# Nanobody design against a RelE/StbE family toxin

The target was a type II toxin-antitoxin system mRNA interferase toxin of the RelE/StbE family, from the Parcubacteria group.

Target sequence: MHILYHKDFKKDYKKAPKKVREQFKERRTLFEQDRAHPLLEDHPLKQNWQGTRSFNINCDWRVVYRLLAEGVVEIVAMGTHHQLYGK

Starting nanobody, numbered sequentially along the chain: QVQLVESGGGLVQAGGSLRLSCAASRRTSSIDIMAWFRQAPGKEREFVAKIKLVTGSTTYGDSVKGRFTISRDNAEYLVYLQMDSLKPEDTAVYYCAANDDVIDSNDASDYEYWGQGTQVTVSS

This is the structural model for those sequences.
């Protein structure tokens, strides 16, 4: 698997708490090994995020990504459930 | 808190060699890349070299390619910059910096952790 990071994700990542950035790296490793792992809760998104997917960093924080090609993923956003999905 | 400490700076004649060291106070998952930048008086910080701590992969600035070598000792949390064939134009304060592999940049503005710098002076 090859992971690309969108510039918008890099901005989100820099703003995230250090603990969340560390948890992201752990979940990234799990995502690379087994995208179907239950802890990730990997699923497609709808409406404003149509065409993307999400996996969990922890109980609150999420990653948004898209599949570009077989084995190629672009991570496009990171945030809490509220930050990403709204009011 | 991560602290970076540079050492090994000094005065050297043109054509000479110098080795800089950078020690990290502790290893964290926030440090995946260590890099050297330099700043000459009146100029902005210039990228010199970086190394990915896990893979050992290296990248060099064009002005130092073939003359400088970055290396690591992961057991000691140390990174070195071997500077050979030194020129007066290499005179600068050399800074150690550290970053996350998600960012992975040659741009000084993207680095989160910085040392205080060590002076290198190359006399003609």
């Amino acid at each position: 698997m090859h992971i690309l990071y969108h510039k918008d994700f890099k901005k989100d990542y820099k703003k995230a708490p250090k603990k969340v950035r560390e948890q992201f790296k752990e979940r990234r490793t799990l995502f690379e090994q087994d995208r179907a792992h239950p802890l990730l809760e990997d699923h497609p998104l709808k409406q404003n995020w149509q065409g993307t997917r999400s996996f969990n960093i922890n109980c609150d924080w999420r990653v948004v990504y898209r599949l570009l090609a077989e084995g190629v993923v672009e991570i496009v956003a990171m945030g809490t459930h509220h930050q990403l999905y709204g009011k | 808190q991560v602290q970076l400490v540079e050492s090994g700076g000094g005065l050297v004649q043109a054509g000479g060699s110098l080795r800089l060291s950078c020690a990290a106070s502790r290893r964290t998952s926030s440090i995946d890349i260590m890099a050297w930048f330099r700043q000459a008086p009146g100029k902005e910080r210039e990228f010199v070299a970086k190394i990915k701590l896990v893979t050992g992969s290296t990248t060099y600035g064009d002005s130092v390619k073939g003359r400088f070598t970055i290396s690591r000792d992961n057991a000691e949390y140390l990174v070195y910059l071997q500077m050979d064939s030194l020129k007066p134009e290499d005179t600068a304060v050399y800074y150690c910096a550290a970053n996350d592999d998600v960012i992975d940049s040659n741009d000084a503005s993207d680095y989160e952790y910085w040392g205080q710098g060590t002076q290198v002076t190359v006399s003609s």

All structures and binding effects described here were predicted by computation, not measured in a laboratory.

## Trial 1: S30N + D100Q

The S30N + D100Q variant's predicted engagement with the target faded sharply against the starting design, which served as the template (the best design so far). In CDR1, S30 had only grazed the target's E22 and K25. In CDR3, D100 had hydrogen-bonded to and packed against target Y13 while forming a salt bridge with K25. The variant had no reliable pose, and this trial alone could not apportion the loss between the edits.

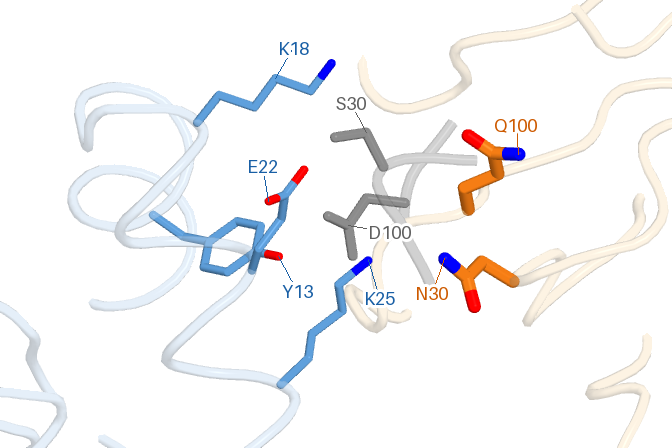
S30N + D100Q near target Y13, K18, E22 and K25, with old side chains in gray, new ones in orange and target residues in blue. The close-ups each come from a single predicted structure, whose polar contacts are dashed; the text follows the consensus of the predictions, so the two can differ.

## Trial 2: D110L

Under D110L, predicted affinity for the target went down steeply. The template's D110, in CDR3, had formed a salt bridge with target K14, which leucine cannot do. No convincing complex emerged, suggesting that this template relied on the charge pair.

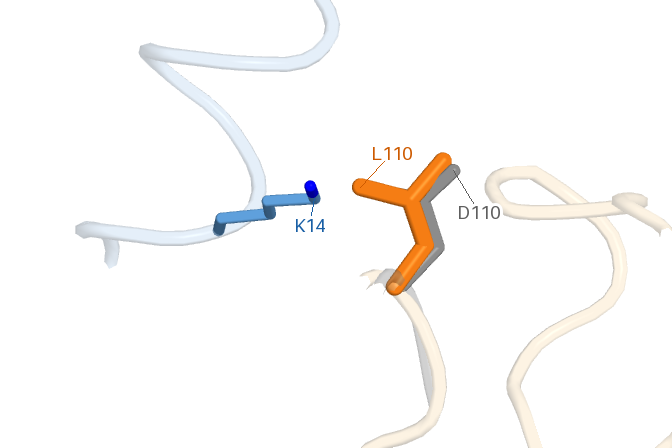
D110L laid onto the earlier design's pose, beside target K14.

## Trial 3: D100Q

Relative to the template, D100Q was predicted to make the nanobody a much poorer binder. Again the pose was uncertain, so this edit was enough to produce a loss like that of trial 1. Glutamine can still hydrogen-bond, but it is longer than aspartate and neutral. It probably could not reproduce both the fit against target Y13 and the attraction to K25.

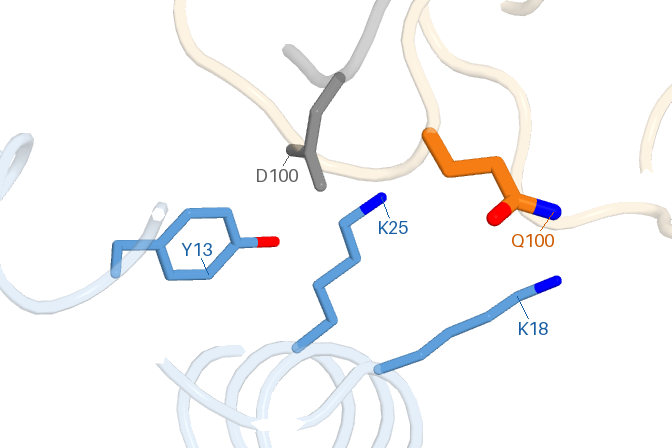
D100Q laid onto the earlier design's pose, with target Y13, K18 and K25.

## Trial 4: I103E

The I103E variant's modelled engagement with the target weakened. In CDR3, I103 had packed against the target's helical K10 and K14, whereas glutamate only brushed those lysines and Y13. An acid might seem a natural partner for lysine, but lysine also has a long hydrocarbon stem, and covering those stems appeared to be this position's job.

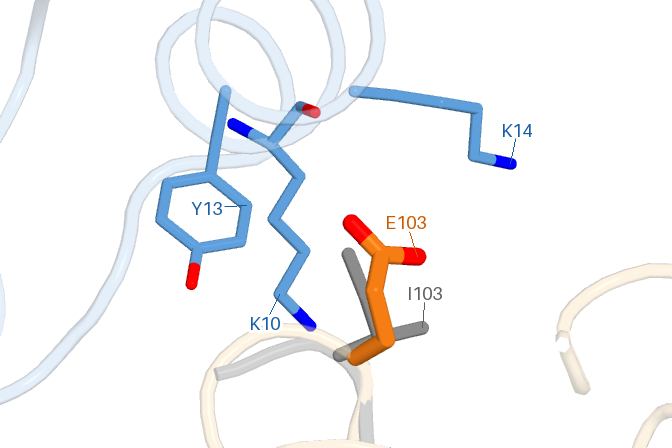
I103E beside target K10, Y13 and K14.

## Trial 5: Y113E

Under Y113E, computed affinity held about steady, and the edit was not kept. Y113, at the end of CDR3, had made only glancing contact with target K18, and glutamate found no lasting partner. The position seemed too peripheral for the added charge to matter.

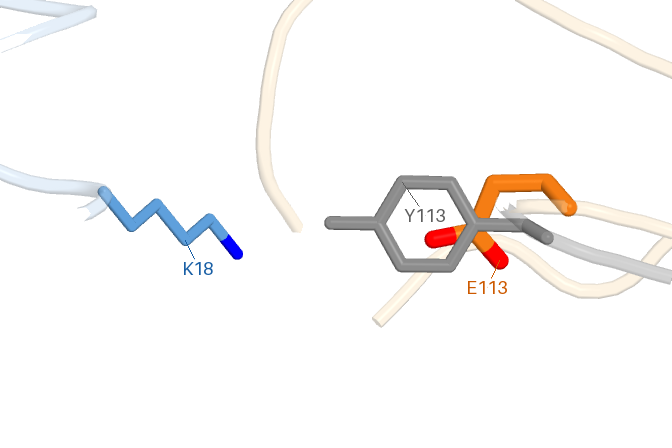
Y113E near target K18.

## Trial 6: I103L

Relative to the template, I103L gave a better predicted binder. Leucine kept isoleucine's packing against target K10 and K14 and also packed against Y13. The two side chains are equal in size, but leucine branches farther from the backbone, which plausibly let it settle against the aromatic ring as well as the lysine stems. This variant became the template.

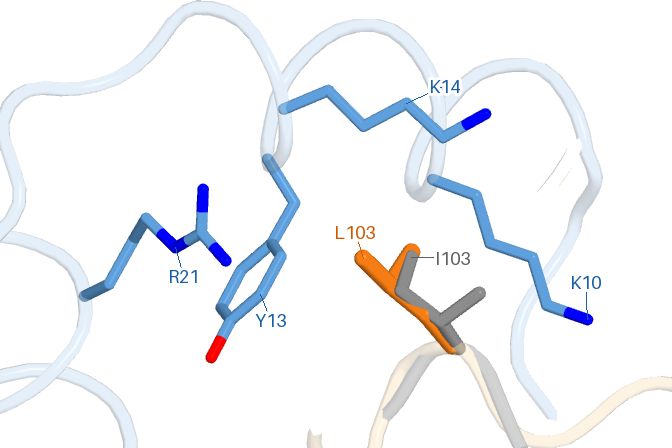
I103L among target K10, Y13, K14 and R21.

## Trial 7: D100N

The D100N variant's engagement with the target was predicted to fade. In the new template, D100 formed salt bridges with target R21 and K25, hydrogen-bonded to Y13, and packed against Y13 and K25. Asparagine retained only the Y13 packing, and a new backbone hydrogen bond from the nanobody's D104 to target K10 did not compensate. Because asparagine is nearly the same shape as aspartate, the loss pointed to a need for the carboxylate itself.

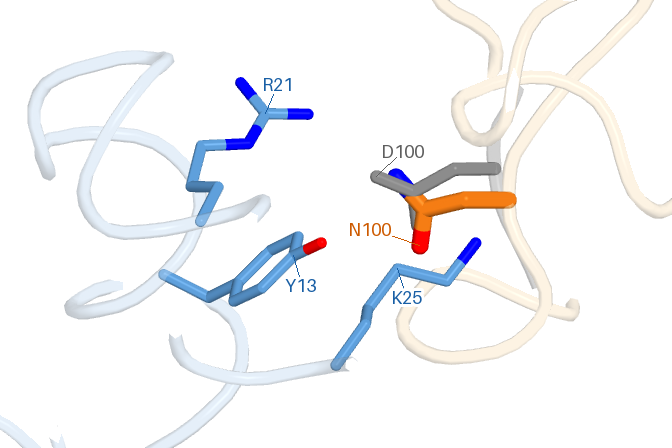
D100N with target Y13, R21 and K25.

## Trial 8: L103Y

Under L103Y, expected affinity went down. Tyrosine still packed against target K10 and Y13 and added hydrogen bonds to the backbone of K10 and K14, but it gave up leucine's packing on K14. Elsewhere, the nanobody's D100 stopped packing against target K25, V102 lost target F24, and E112 lost its salt bridge with target R21. The larger ring may have won its hydrogen bonds by unseating the rest of the loop.

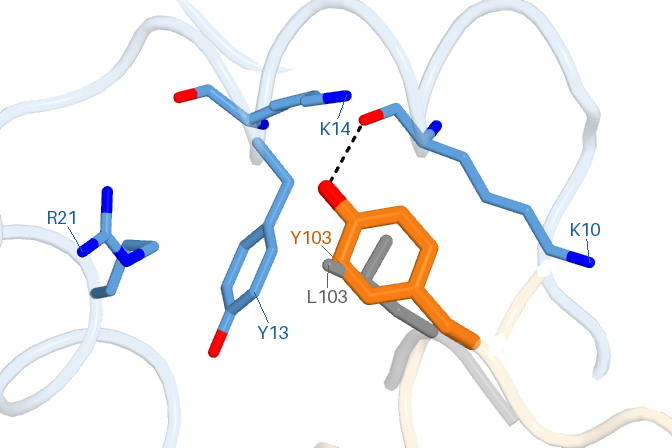
L103Y among target K10, Y13, K14 and R21.

## Trial 9: D110N

Relative to the template, D110N made the nanobody a poorer binder in the prediction. The salt bridge with target K14 dwindled to a faint contact. As in trial 2, removing the charge appeared costly while D110 was paired with that lysine.

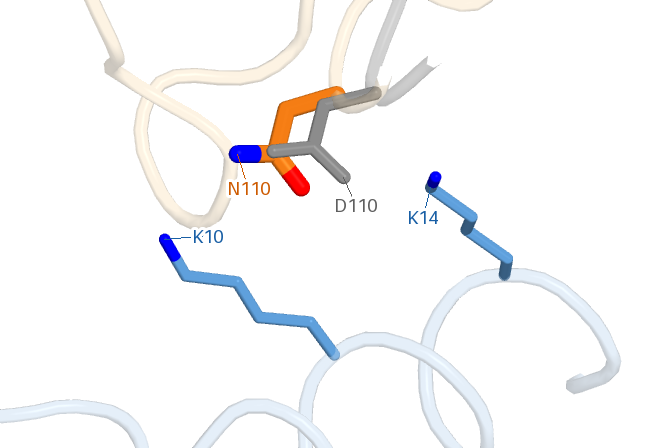
D110N beside target K10 and K14.

## Trial 10: D100Y

The D100Y variant's computed engagement with the target fell away sharply, and no dependable pose remained. Tyrosine removed the charge that had paired with target R21 and K25 and put a bulky ring where a short side chain had met Y13. All the replacements tried here were neutral and all lost ground, with the closest in size, asparagine, losing least.

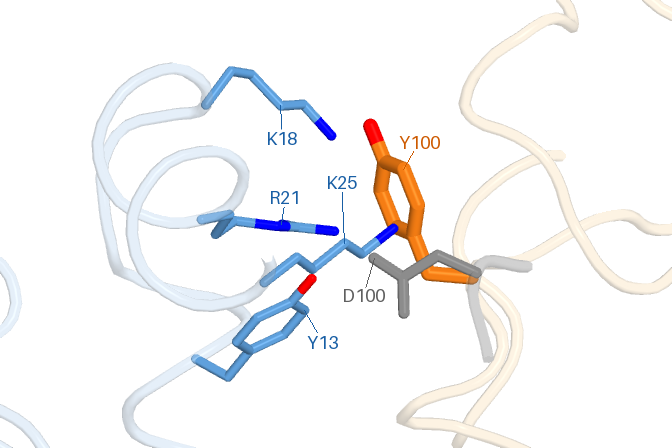
D100Y laid onto the earlier design's pose, with target Y13, K18, R21 and K25.

## Trial 11: L103D

Under L103D, predicted affinity dropped a long way. Aspartate did form salt bridges with target K10 and K14, but leucine's packing on those residues and Y13 disappeared, and the neighboring V102 lost contact with target F24. Exposed salt bridges must compete with water, and here they seemed a poor trade for nonpolar contact.

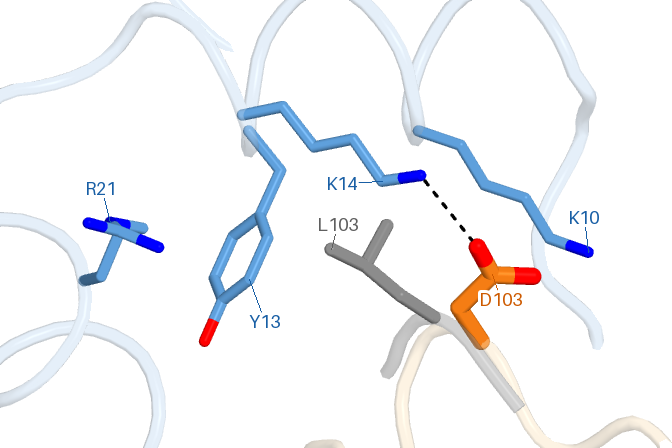
L103D among target K10, Y13, K14 and R21.

## Trial 12: D101E + Y111W

Relative to the template, D101E + Y111W made the nanobody a better predicted binder. Both edits lay in CDR3. E101 kept the salt bridge that D101 had made with target R28, while W111 lightly touched target K14 where Y111 had had no consistent contact. Nearby, V102 gained packing against target K25 as D100 lost it, and D110 began packing against target K10. The longer acid or the larger ring may have reseated the loop, but neither edit was tested alone. Both were carried into the template.

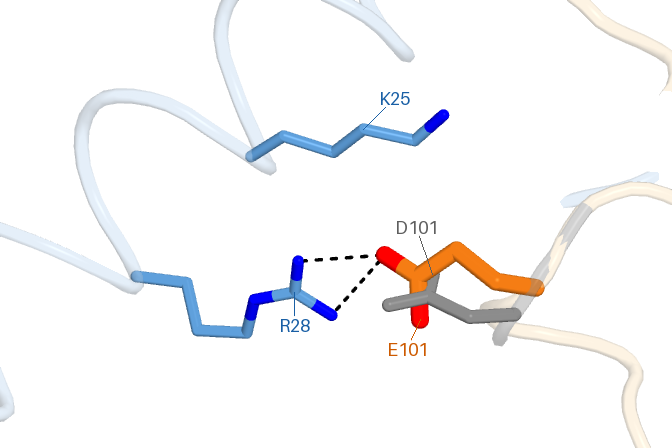
D101E with target K25 and R28.

## Trial 13: L103A

The L103A variant's predicted engagement with the target faded severely, leaving no trustworthy pose. Alanine's methyl group was presumably too small to span target K10, Y13 and K14 as leucine had. Together with the earlier edits at this position, the result suggested that nonpolar character needed to come with the right size.

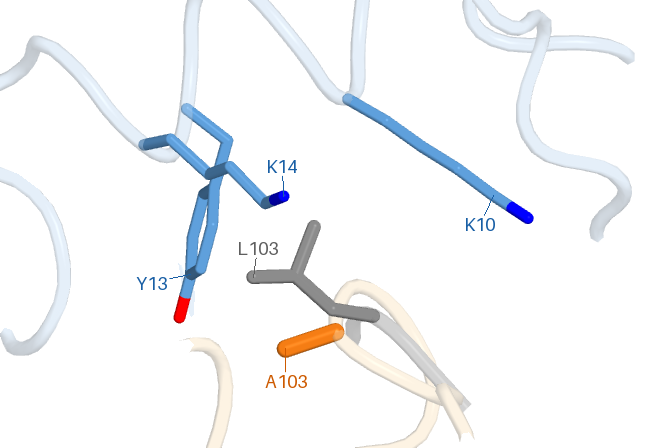
L103A beside target K10, Y13 and K14.

## Trial 14: V102W

Under V102W, modelled affinity went down drastically. In the template's CDR3, V102 had nestled among the target's strand residue Y5 and helical F9, Y13, F24 and K25. Tryptophan might seem suited to such aromatic surroundings, but the variant could not be placed with confidence. The likeliest reading was that the pocket had too little room for it.

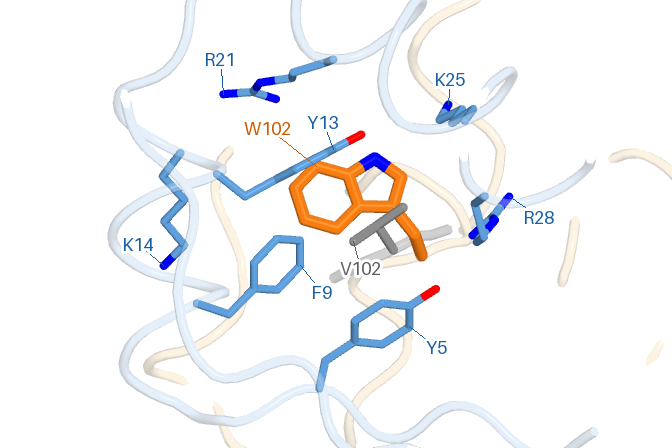
V102W laid onto the earlier design's pose, with target Y5, F9, Y13, K14, R21, K25 and R28.

## Trial 15: S30N + S105R

Relative to the template, S30N + S105R was predicted to give a far poorer binder. S30 had skimmed target K18, and N30 packed against both K18 and R21. In CDR3, S105 had lightly touched target K10, while R105 held no stable contact. The nanobody's S29 gained a hydrogen bond to target E22, and D110 recovered its salt bridge with target K14. However, V102 lost its packing on target F24 and K25, and S109 lost its backbone hydrogen bond to target K14. Arginine may have been repelled by this lysine-rich surface, though the effects of the two edits could not be separated.

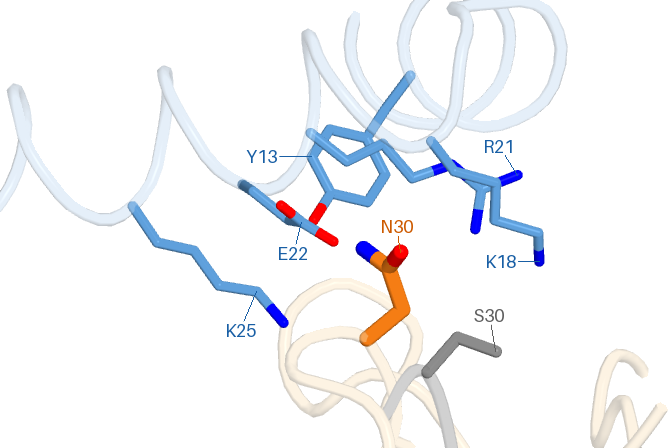
S30N with target Y13, K18, R21, E22 and K25.

## Trial 16: S30Y + L103Y

The S30Y + L103Y variant's expected engagement with the target declined sharply. Y30 packed against target K18, which serine had scarcely reached. Y103 again traded packing on target K14 for hydrogen bonds to the backbone of K10 and K14. The pose shifted: the nanobody's D32 took over the salt bridge with target R28 from E101, and V102 came away from target F24 and K25. L103Y had already been unfavorable alone and probably contributed, but the share due to S30Y remained unknown.

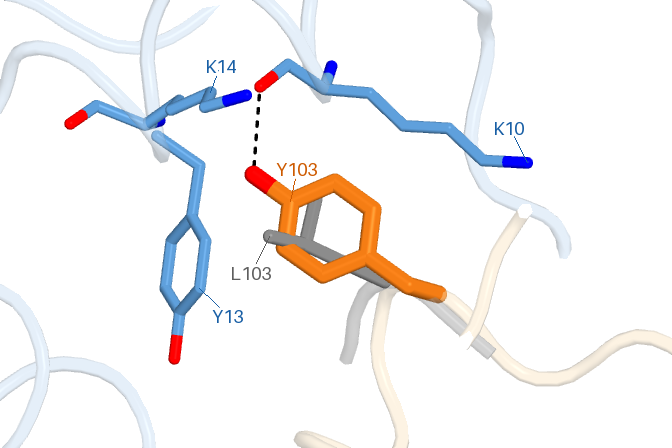
L103Y beside target K10, Y13 and K14.

## Trial 17: D110L

Under D110L, predicted affinity went up, and the variant became the template. The same edit had fared very badly in trial 2, but I103L, D101E and Y111W had since been added. D110 now formed salt bridges with target K7 and K10, packed on K10, and reached K14 through a backbone hydrogen bond. Leucine kept only the K10 packing. The nanobody's D104 and W111 gained backbone hydrogen bonds to target K10 and K14, respectively, while V102 lost its packing on target F24 and K25.

The acid may have become dispensable once it no longer paired with K14, leaving leucine free to cover the stem of K10. The contacts did not fully explain the gain, since similar losses at V102 had accompanied poorer variants.

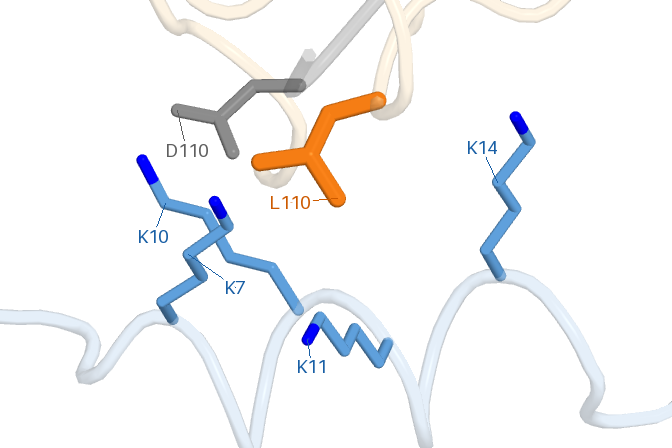
D110L with target K7, K10, K11 and K14.

## The resulting design

The best design carried D101E + I103L + D110L + Y111W. It had a confidently modelled interface and was predicted to bind far better than the starting nanobody.

Final sequence: QVQLVESGGGLVQAGGSLRLSCAASRRTSSIDIMAWFRQAPGKEREFVAKIKLVTGSTTYGDSVKGRFTISRDNAEYLVYLQMDSLKPEDTAVYYCAANDEVLDSNDASLWEYWGQGTQVTVSS

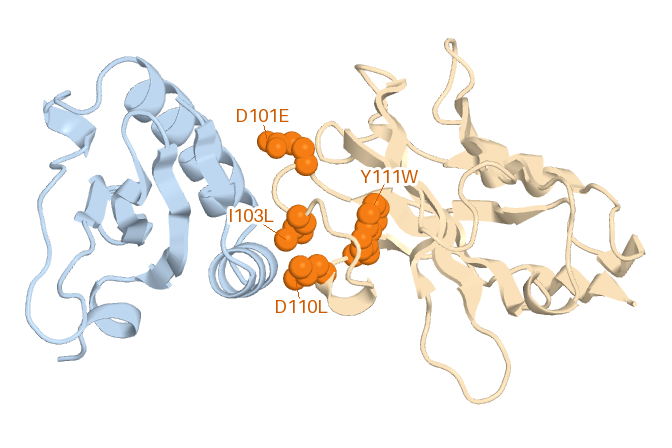
The whole final complex, with the target in pale blue, the nanobody in pale orange and side chains that differ from the start as orange spheres.

## What the target wants from a binder

The predictions favored a CDR3 with a compact nonpolar center and well-placed acids, set against the target's basic helices. At the center, they favored valine at 102 against target F9 and Y13, and leucine at 103 across target K10, Y13 and K14. Around it, they favored aspartate at 100 for target Y13 and K25. The best design also paired E101 with target R28, D107 with K7 and E112 with R21, although the need for those charges was never tested. Backbone hydrogen bonds from the nanobody's D104 to target K10, and from S109 and W111 to target K14, completed the interface.

The predictions disfavored neutral replacements at 100, tryptophan at 102, and acids, alanine or tyrosine at 103. Position 110 depended on context: aspartate was favored while it paired with target K14, and leucine only after the surrounding loop had changed. A nearby lysine was not reason enough to add an acid, because on this target the lysine stems also served as packing surface.